# An arginine, an open strand and an 87-residue minibinder

An arginine sits in a loop of our target, a dinitrogenase iron-molybdenum cofactor biosynthesis domain-containing protein from Arcticibacter. Its positive charge borders a site otherwise rich in hydrophobic side chains.

Target sequence: MIIGIAIQENVLYSRIHRQFGRCPWFAIYDSSSDELTYVKNAEQDSVKDAGLNVASMLIAEGVTKVVAGRFGILTADYLREQRVQMIIPLKDEMTLEGLLENINPARVSKQKL

Starting binder: GFFSSADYWKNPQLPPGGLFFDPKNNLLVLLPPTKEFERNLDKIKKFLEKHPEEFEKIAEEINKKAEEGADPEELQKELVEAIMKAQ

Here is the predicted structure of the unmutated complex.
Amino acid sequence: MIIGIAIQENVLYSRIHRQFGRCPWFAIYDSSSDELTYVKNAEQDSVKDAGLNVASMLIAEGVTKVVAGRFGILTADYLREQRVQMIIPLKDEMTLEGLLENINPARVSKQKL
Amino acid sequence: GFFSSADYWKNPQLPPGGLFFDPKNNLLVLLPPTKEFERNLDKIKKFLEKHPEEFEKIAEEINKKAEEGADPEELQKELVEAIMKAQ
Repeated sequence: MIIGIAIQENVLYSRIHRQFGRCPWFAIYDSSSDELTYVKNAEQDSVKDAGLNVASMLIAEGVTKVVAGRFGILTADYLREQRVQMIIPLKDEMTLEGLLENINPARVSKQKL
Repeated sequence: GFFSSADYWKNPQLPPGGLFFDPKNNLLVLLPPTKEFERNLDKIKKFLEKHPEEFEKIAEEINKKAEEGADPEELQKELVEAIMKAQ
């Protein structure tokens, strides 16, 4: 299962970014393989349609769930039509590492070994 | 319930009501936000910060209705109304 995560920095301690289409980076996480890839957001500074273009790009990568602090209405409608689940962390201190441990609890066990 | 904190990451399908709240991790899983929800998202976050136990009670009621298939737009309105009423 592939999850697209809007983040502020390309590191595990990064906070989840507040805006889906305007984040500097995405983490693309494959929960079945525990593979993590960082992708720079080419749409960060786009004049229009940043959220829609990002959503389309992530869907082409096989993403079925996205995480960000906020989604714009048009982008959210598109994601729903494409059956992509939207997840909003309600506390600003959520980190990428914390989210990944929630998704895959086995990560905590592996890190301690 | 079926949509506990662990289950929605493993389930490829959306929640039946299109809205689910994981109070353990403070995650909101949703179908598209309404304009009213979007306008009040910061207030919802602030309420959770100040009144986490009250928020959890509200979230449990919303989750129950979502599991029963309630309309996701109505659930978002109900969440906003409950937060505003409790202040």

The structures and binding effects here are all computed, and experiments could tell a different story.

That arginine is the target's R70. Nearby, the binder's second strand pairs with target residues M86, I88 and L90 through backbone hydrogen bonds, while binder W9 lies among the target's hydrophobic side chains. Each variant makes one change to the template, meaning the best design so far, and is compared with it.

## The helix facing the arginine

Q: Binder L41, in the second helix, rests against target R70. How does L41D change predicted binding?

A: It erodes it severely, and the model finds no convincing way to dock the binder. Aspartate might seem a natural partner for arginine, but this spot probably needs leucine's nonpolar bulk.

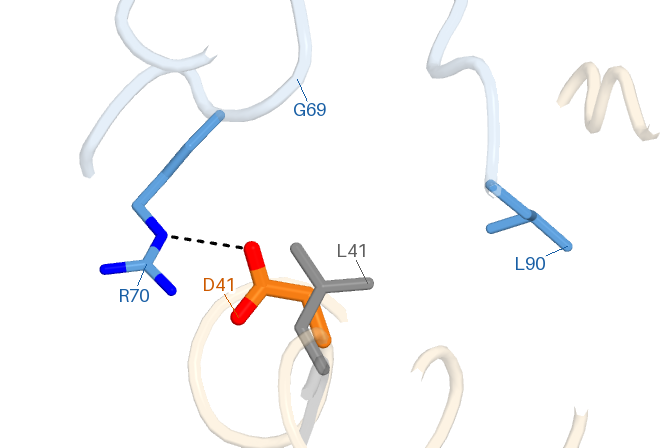
L41D beside target G69, R70 and L90, with the old side chain gray, the new one orange and target residues blue. Dashes in these pictures mark polar contacts in a single prediction; the text goes by what most predictions agree on, which may be fewer bonds.

## The binder's loops

Q: Binder L14, in the loop after the first helix, leans on target Q85. True or false: L14G makes a weaker binder in the model.

A: False, it is predicted to be stronger, and L14G enters the template. Glycine only grazes Q85, and the contacts reveal no gain. Extra loop flexibility is one possible reason.

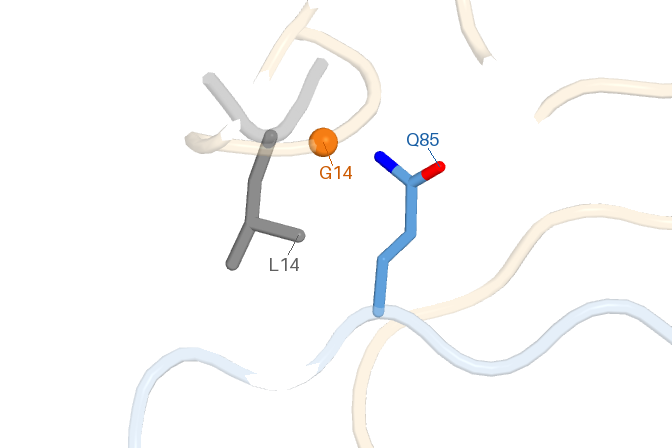
L14G with target Q85.

Q: In the same loop, binder P12 just brushes target K65 and R83. Is predicted binding lost with P12Y?

A: Yes, it declines. Tyrosine settles against target Q85, but binder N11 loses its backbone hydrogen bond to target K65. Proline may hold the loop in a shape that new packing cannot make up for.

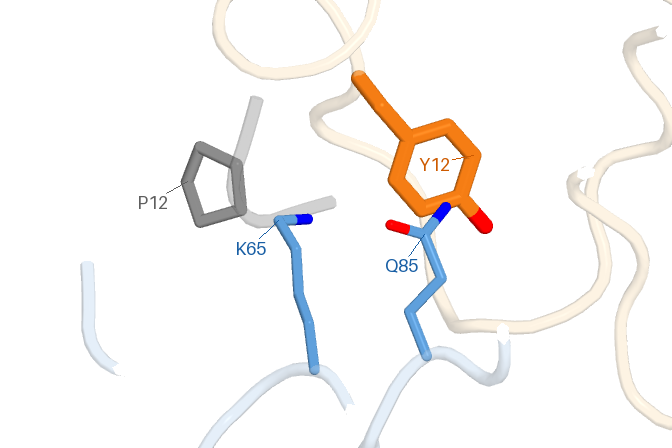
P12Y near target K65 and Q85, with the old binder laid onto the new pose.

Q: Binder P33, just past the paired strand, touches target A76. Is P33L predicted to improve on the template?

A: Yes, greatly, and it is carried forward. Leucine keeps A76 and reaches target F71 and M86, while binder L41 gains contact with target I88. The longer side chain appears to fill a hydrophobic patch that proline only skirts.

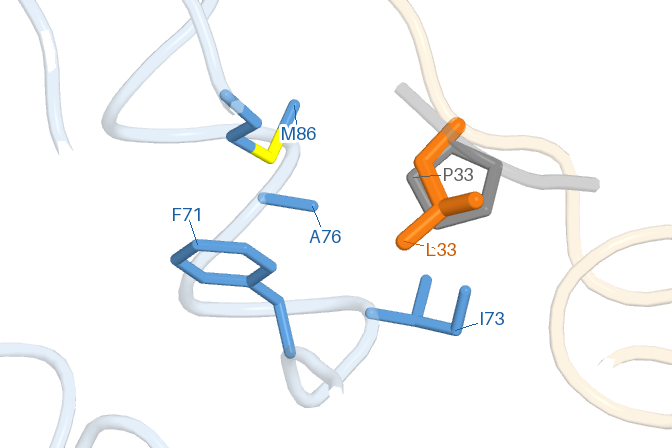
P33L among target F71, I73, A76 and M86.

## The charged edge

Q: Binder E38, in the second helix, makes a salt bridge and a backbone hydrogen bond to target R70 and lies against target I73. Would you expect E38T to help engagement?

A: No, it should hinder it, according to the model. Threonine keeps the backbone bond and the I73 contact, but is short and uncharged. The missing salt bridge is the likely cost.

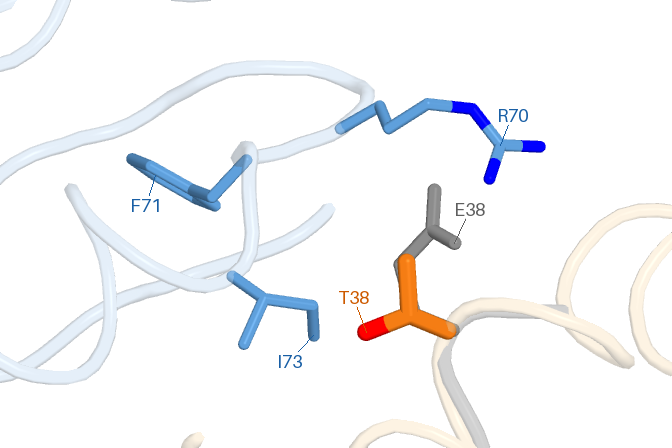
E38T with target R70, F71 and I73.

Q: What does E38L, replacing that same salt-bridging glutamate, do to predicted binding?

A: It erodes it. Leucine keeps the backbone bond and presses against both R70 and I73. With threonine and leucine both falling short, the negative charge seems to be what counts.

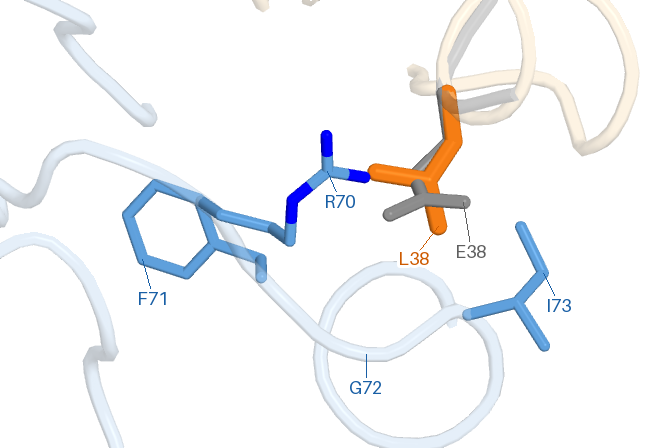
E38L with target R70, F71, G72 and I73.

## The paired strand and the loop beyond

Q: Binder L27, on the paired strand, nestles against target I87, P89 and L99. True or false: L27F weakens predicted binding.

A: False, it barely shifts, and the template keeps leucine. Phenylalanine holds all three contacts and adds target M94, while binder W9 loses touch with target N102. There seems to be room for a ring, but no net reward.

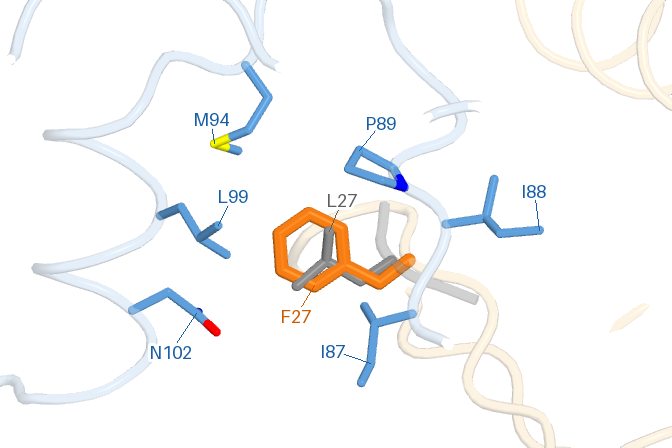
L27F among target I87, I88, P89, M94, L99 and N102.

Q: Is predicted binding lost when L27Y puts tyrosine against those same three residues?

A: Yes, it declines. Of the three, only I87 stays in contact. Since phenylalanine is tolerated, the extra hydroxyl is the likely problem, either too polar or too long for this nook.

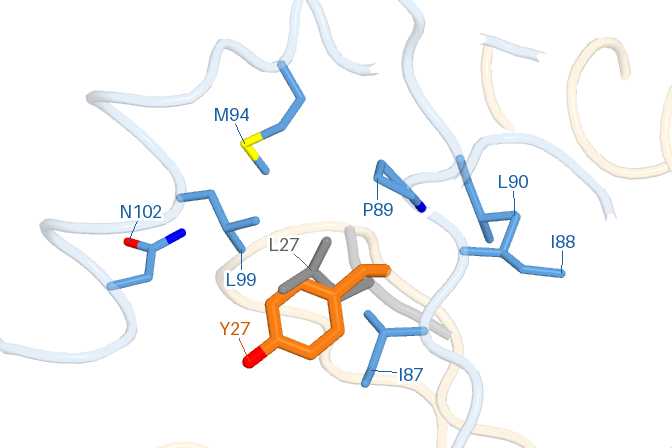
L27Y with target I87 through L90, M94, L99 and N102.

Q: Binder L28 pairs its backbone with target I88 and lays its side chain on target L90. Does the model rate L28N an improvement?

A: No, a large step backward. Asparagine hardly meets either residue, and the strand-pairing bond disappears. Binder F21 also lets go of L90, and binder L27 of target I87. Leucine's packing probably helps hold the strand in place.

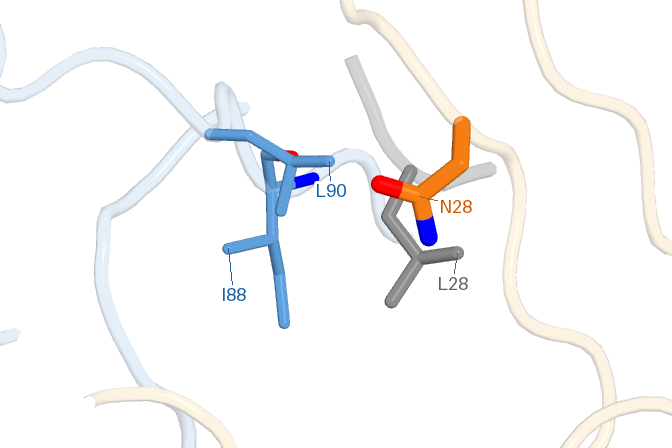
L28N with target I88 and L90.

Q: Binder L33 covers target F71, A76 and M86. Would you expect L33Y to help engagement?

A: No, it is predicted to hinder it. Tyrosine keeps those contacts, adds target I73 and I88, and hydrogen-bonds to the F71 backbone. However, binder L41 loses I88, and binder L31 loses target Q85. The ring may crowd its neighbours, so more contacts need not mean a better fit.

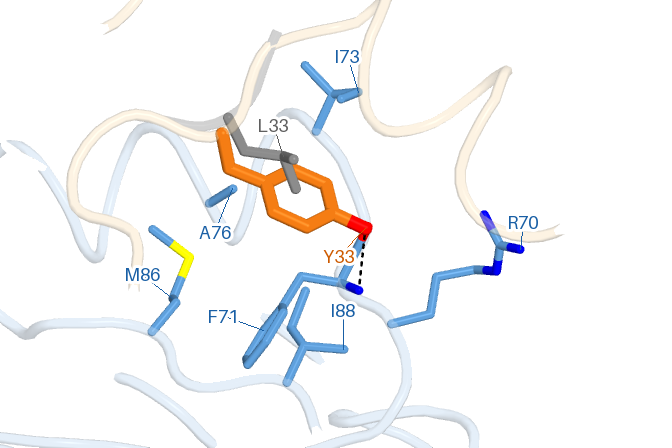
L33Y among target R70, F71, I73, A76, M86 and I88.

Q: Back on the strand, binder L27 meets target I87, P89 and L99. How does L27A alter predicted binding?

A: It erodes it sharply. Alanine only skims the target's strand and cannot reach L99. Taken together, the variants suggest that position 27 needs a sizeable, wholly nonpolar side chain.

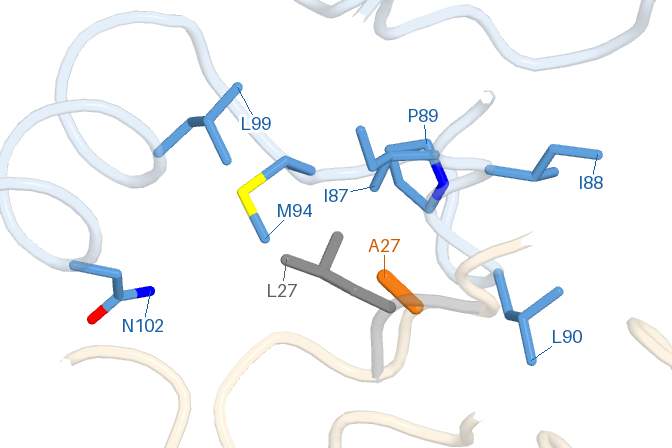
L27A with target I87 through L90, M94, L99 and N102.

Q: True or false: L33E, replacing the leucine on target F71, A76 and M86, makes a weaker binder in the model.

A: True, much weaker. Glutamate finds no stable contact, and binder E38 and L41 lose their packing on target I73 and R70, respectively. A charge probably cannot settle on this oily patch.

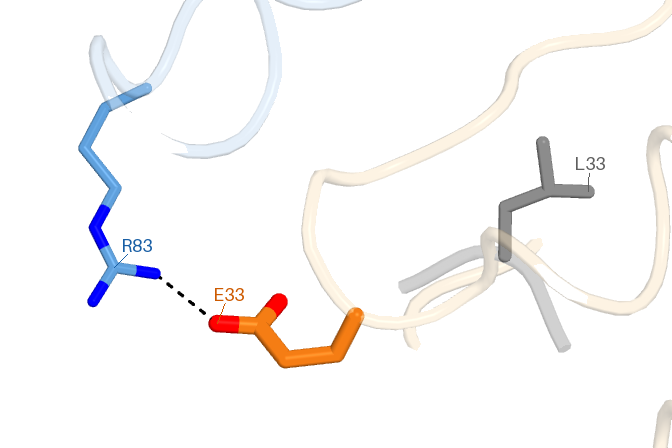
L33E and target R83, with the old binder laid onto the new pose.

Q: Next door, binder P32 rests on target R80. Is predicted binding lost with P32Q?

A: No, it is gained, and P32Q joins the template. Glutamine keeps the packing and adds a hydrogen bond to R80. Farther off, binder N11 and P12 gain backbone bonds to target Q85. The benefit may come from the amide, from a resettled backbone, or from both.

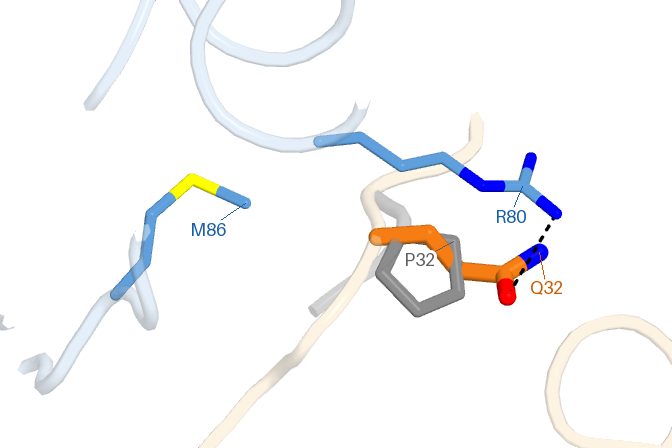
P32Q with target R80 and M86.

## Along the second helix

Q: Binder L48 lies against target L90 and K91. Is L48Y predicted to improve on the template?

A: No, they are roughly equal, so leucine stays. Tyrosine touches the same pair, suggesting that either bulky side chain serves. The bond from binder Q32 to target R80 drops out, so that bond alone may not explain glutamine's benefit.

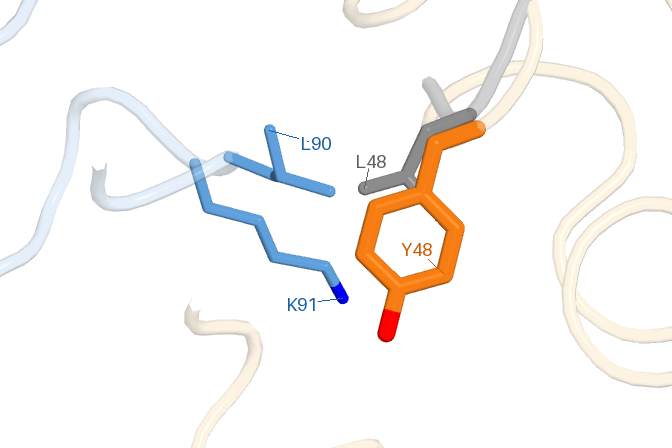
L48Y with target L90 and K91.

Q: Binder L41 now packs against both target R70 and I88. Would you expect L41K to help engagement?

A: No, the model says it should hinder it badly. Lysine hydrogen-bonds to the backbone of target G69, a bond that binder K45 loses, and brings a positive charge close to R70. Repulsion may contribute, but aspartate also fares poorly here, so lost hydrophobic packing is the likelier common cause.

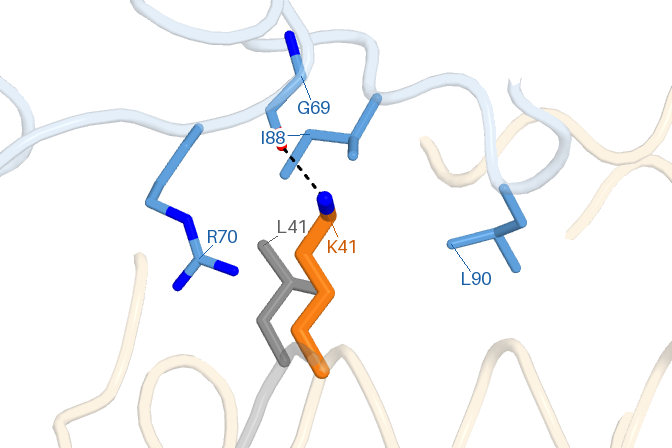
L41K among target G69, R70, I88 and L90.

## The loop after the first helix

Q: Binder N11 makes backbone hydrogen bonds to target K65 and Q85. How does N11R affect predicted binding?

A: It leaves it about as is, and the template is unchanged. Arginine keeps both bonds, which fits a position that works through its backbone.

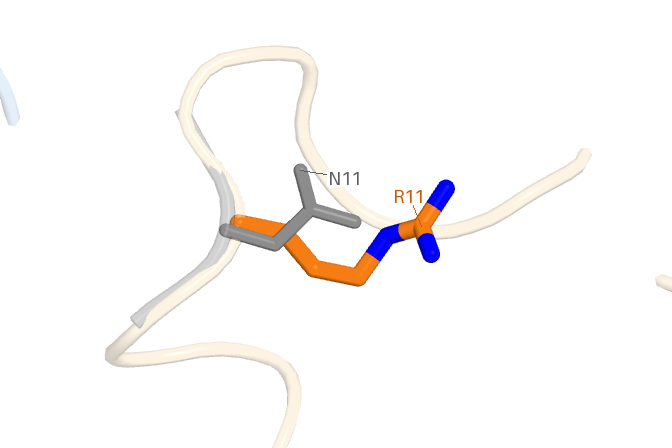
N11R, with no target residue close enough to be drawn.

## What this target wants

The best design carries L14G, P32Q and P33L. It is predicted to bind far better than the starting binder, and the model is confident of its interface.

Final binder: GFFSSADYWKNPQGPPGGLFFDPKNNLLVLLQLTKEFERNLDKIKKFLEKHPEEFEKIAEEINKKAEEGADPEELQKELVEAIMKAQ

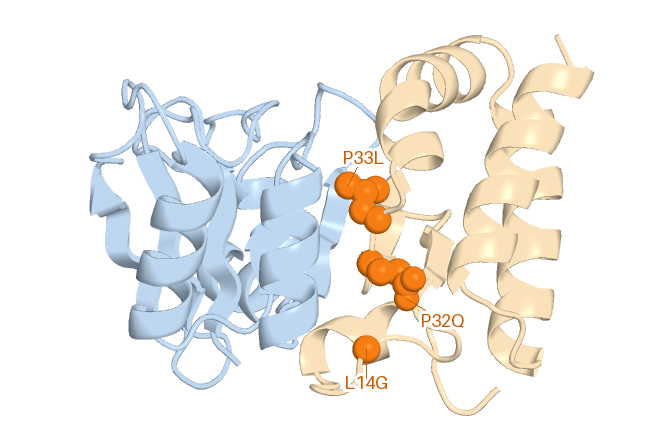
The whole final complex, with the target pale blue, the binder pale orange and side chains that differ from the start as orange spheres.

The predictions favor a paired strand flanked by well-fitted hydrophobic side chains. On the binder, that means leucine or phenylalanine at 27 for target I87, P89 and L99, and leucine at 28 for target L90. Leucine is also preferred at 33, over the patch around target F71 and A76, and at 41, against target R70 and I88. Binder W9 makes extensive hydrophobic contact too, though no variant tests it.

Around this core, the model prefers glutamate at binder position 38 to pair with target R70, and glutamine at 32 beside target R80. The binder's early loop does best with proline at 12 and glycine at 14, while 11 accepts arginine and helix position 48 accepts tyrosine.

The predictions argue against charges at binder positions 33 and 41, a small side chain at 27, a polar one at 28, tyrosine at 12, 27 or 33, and giving up the negative charge at 38.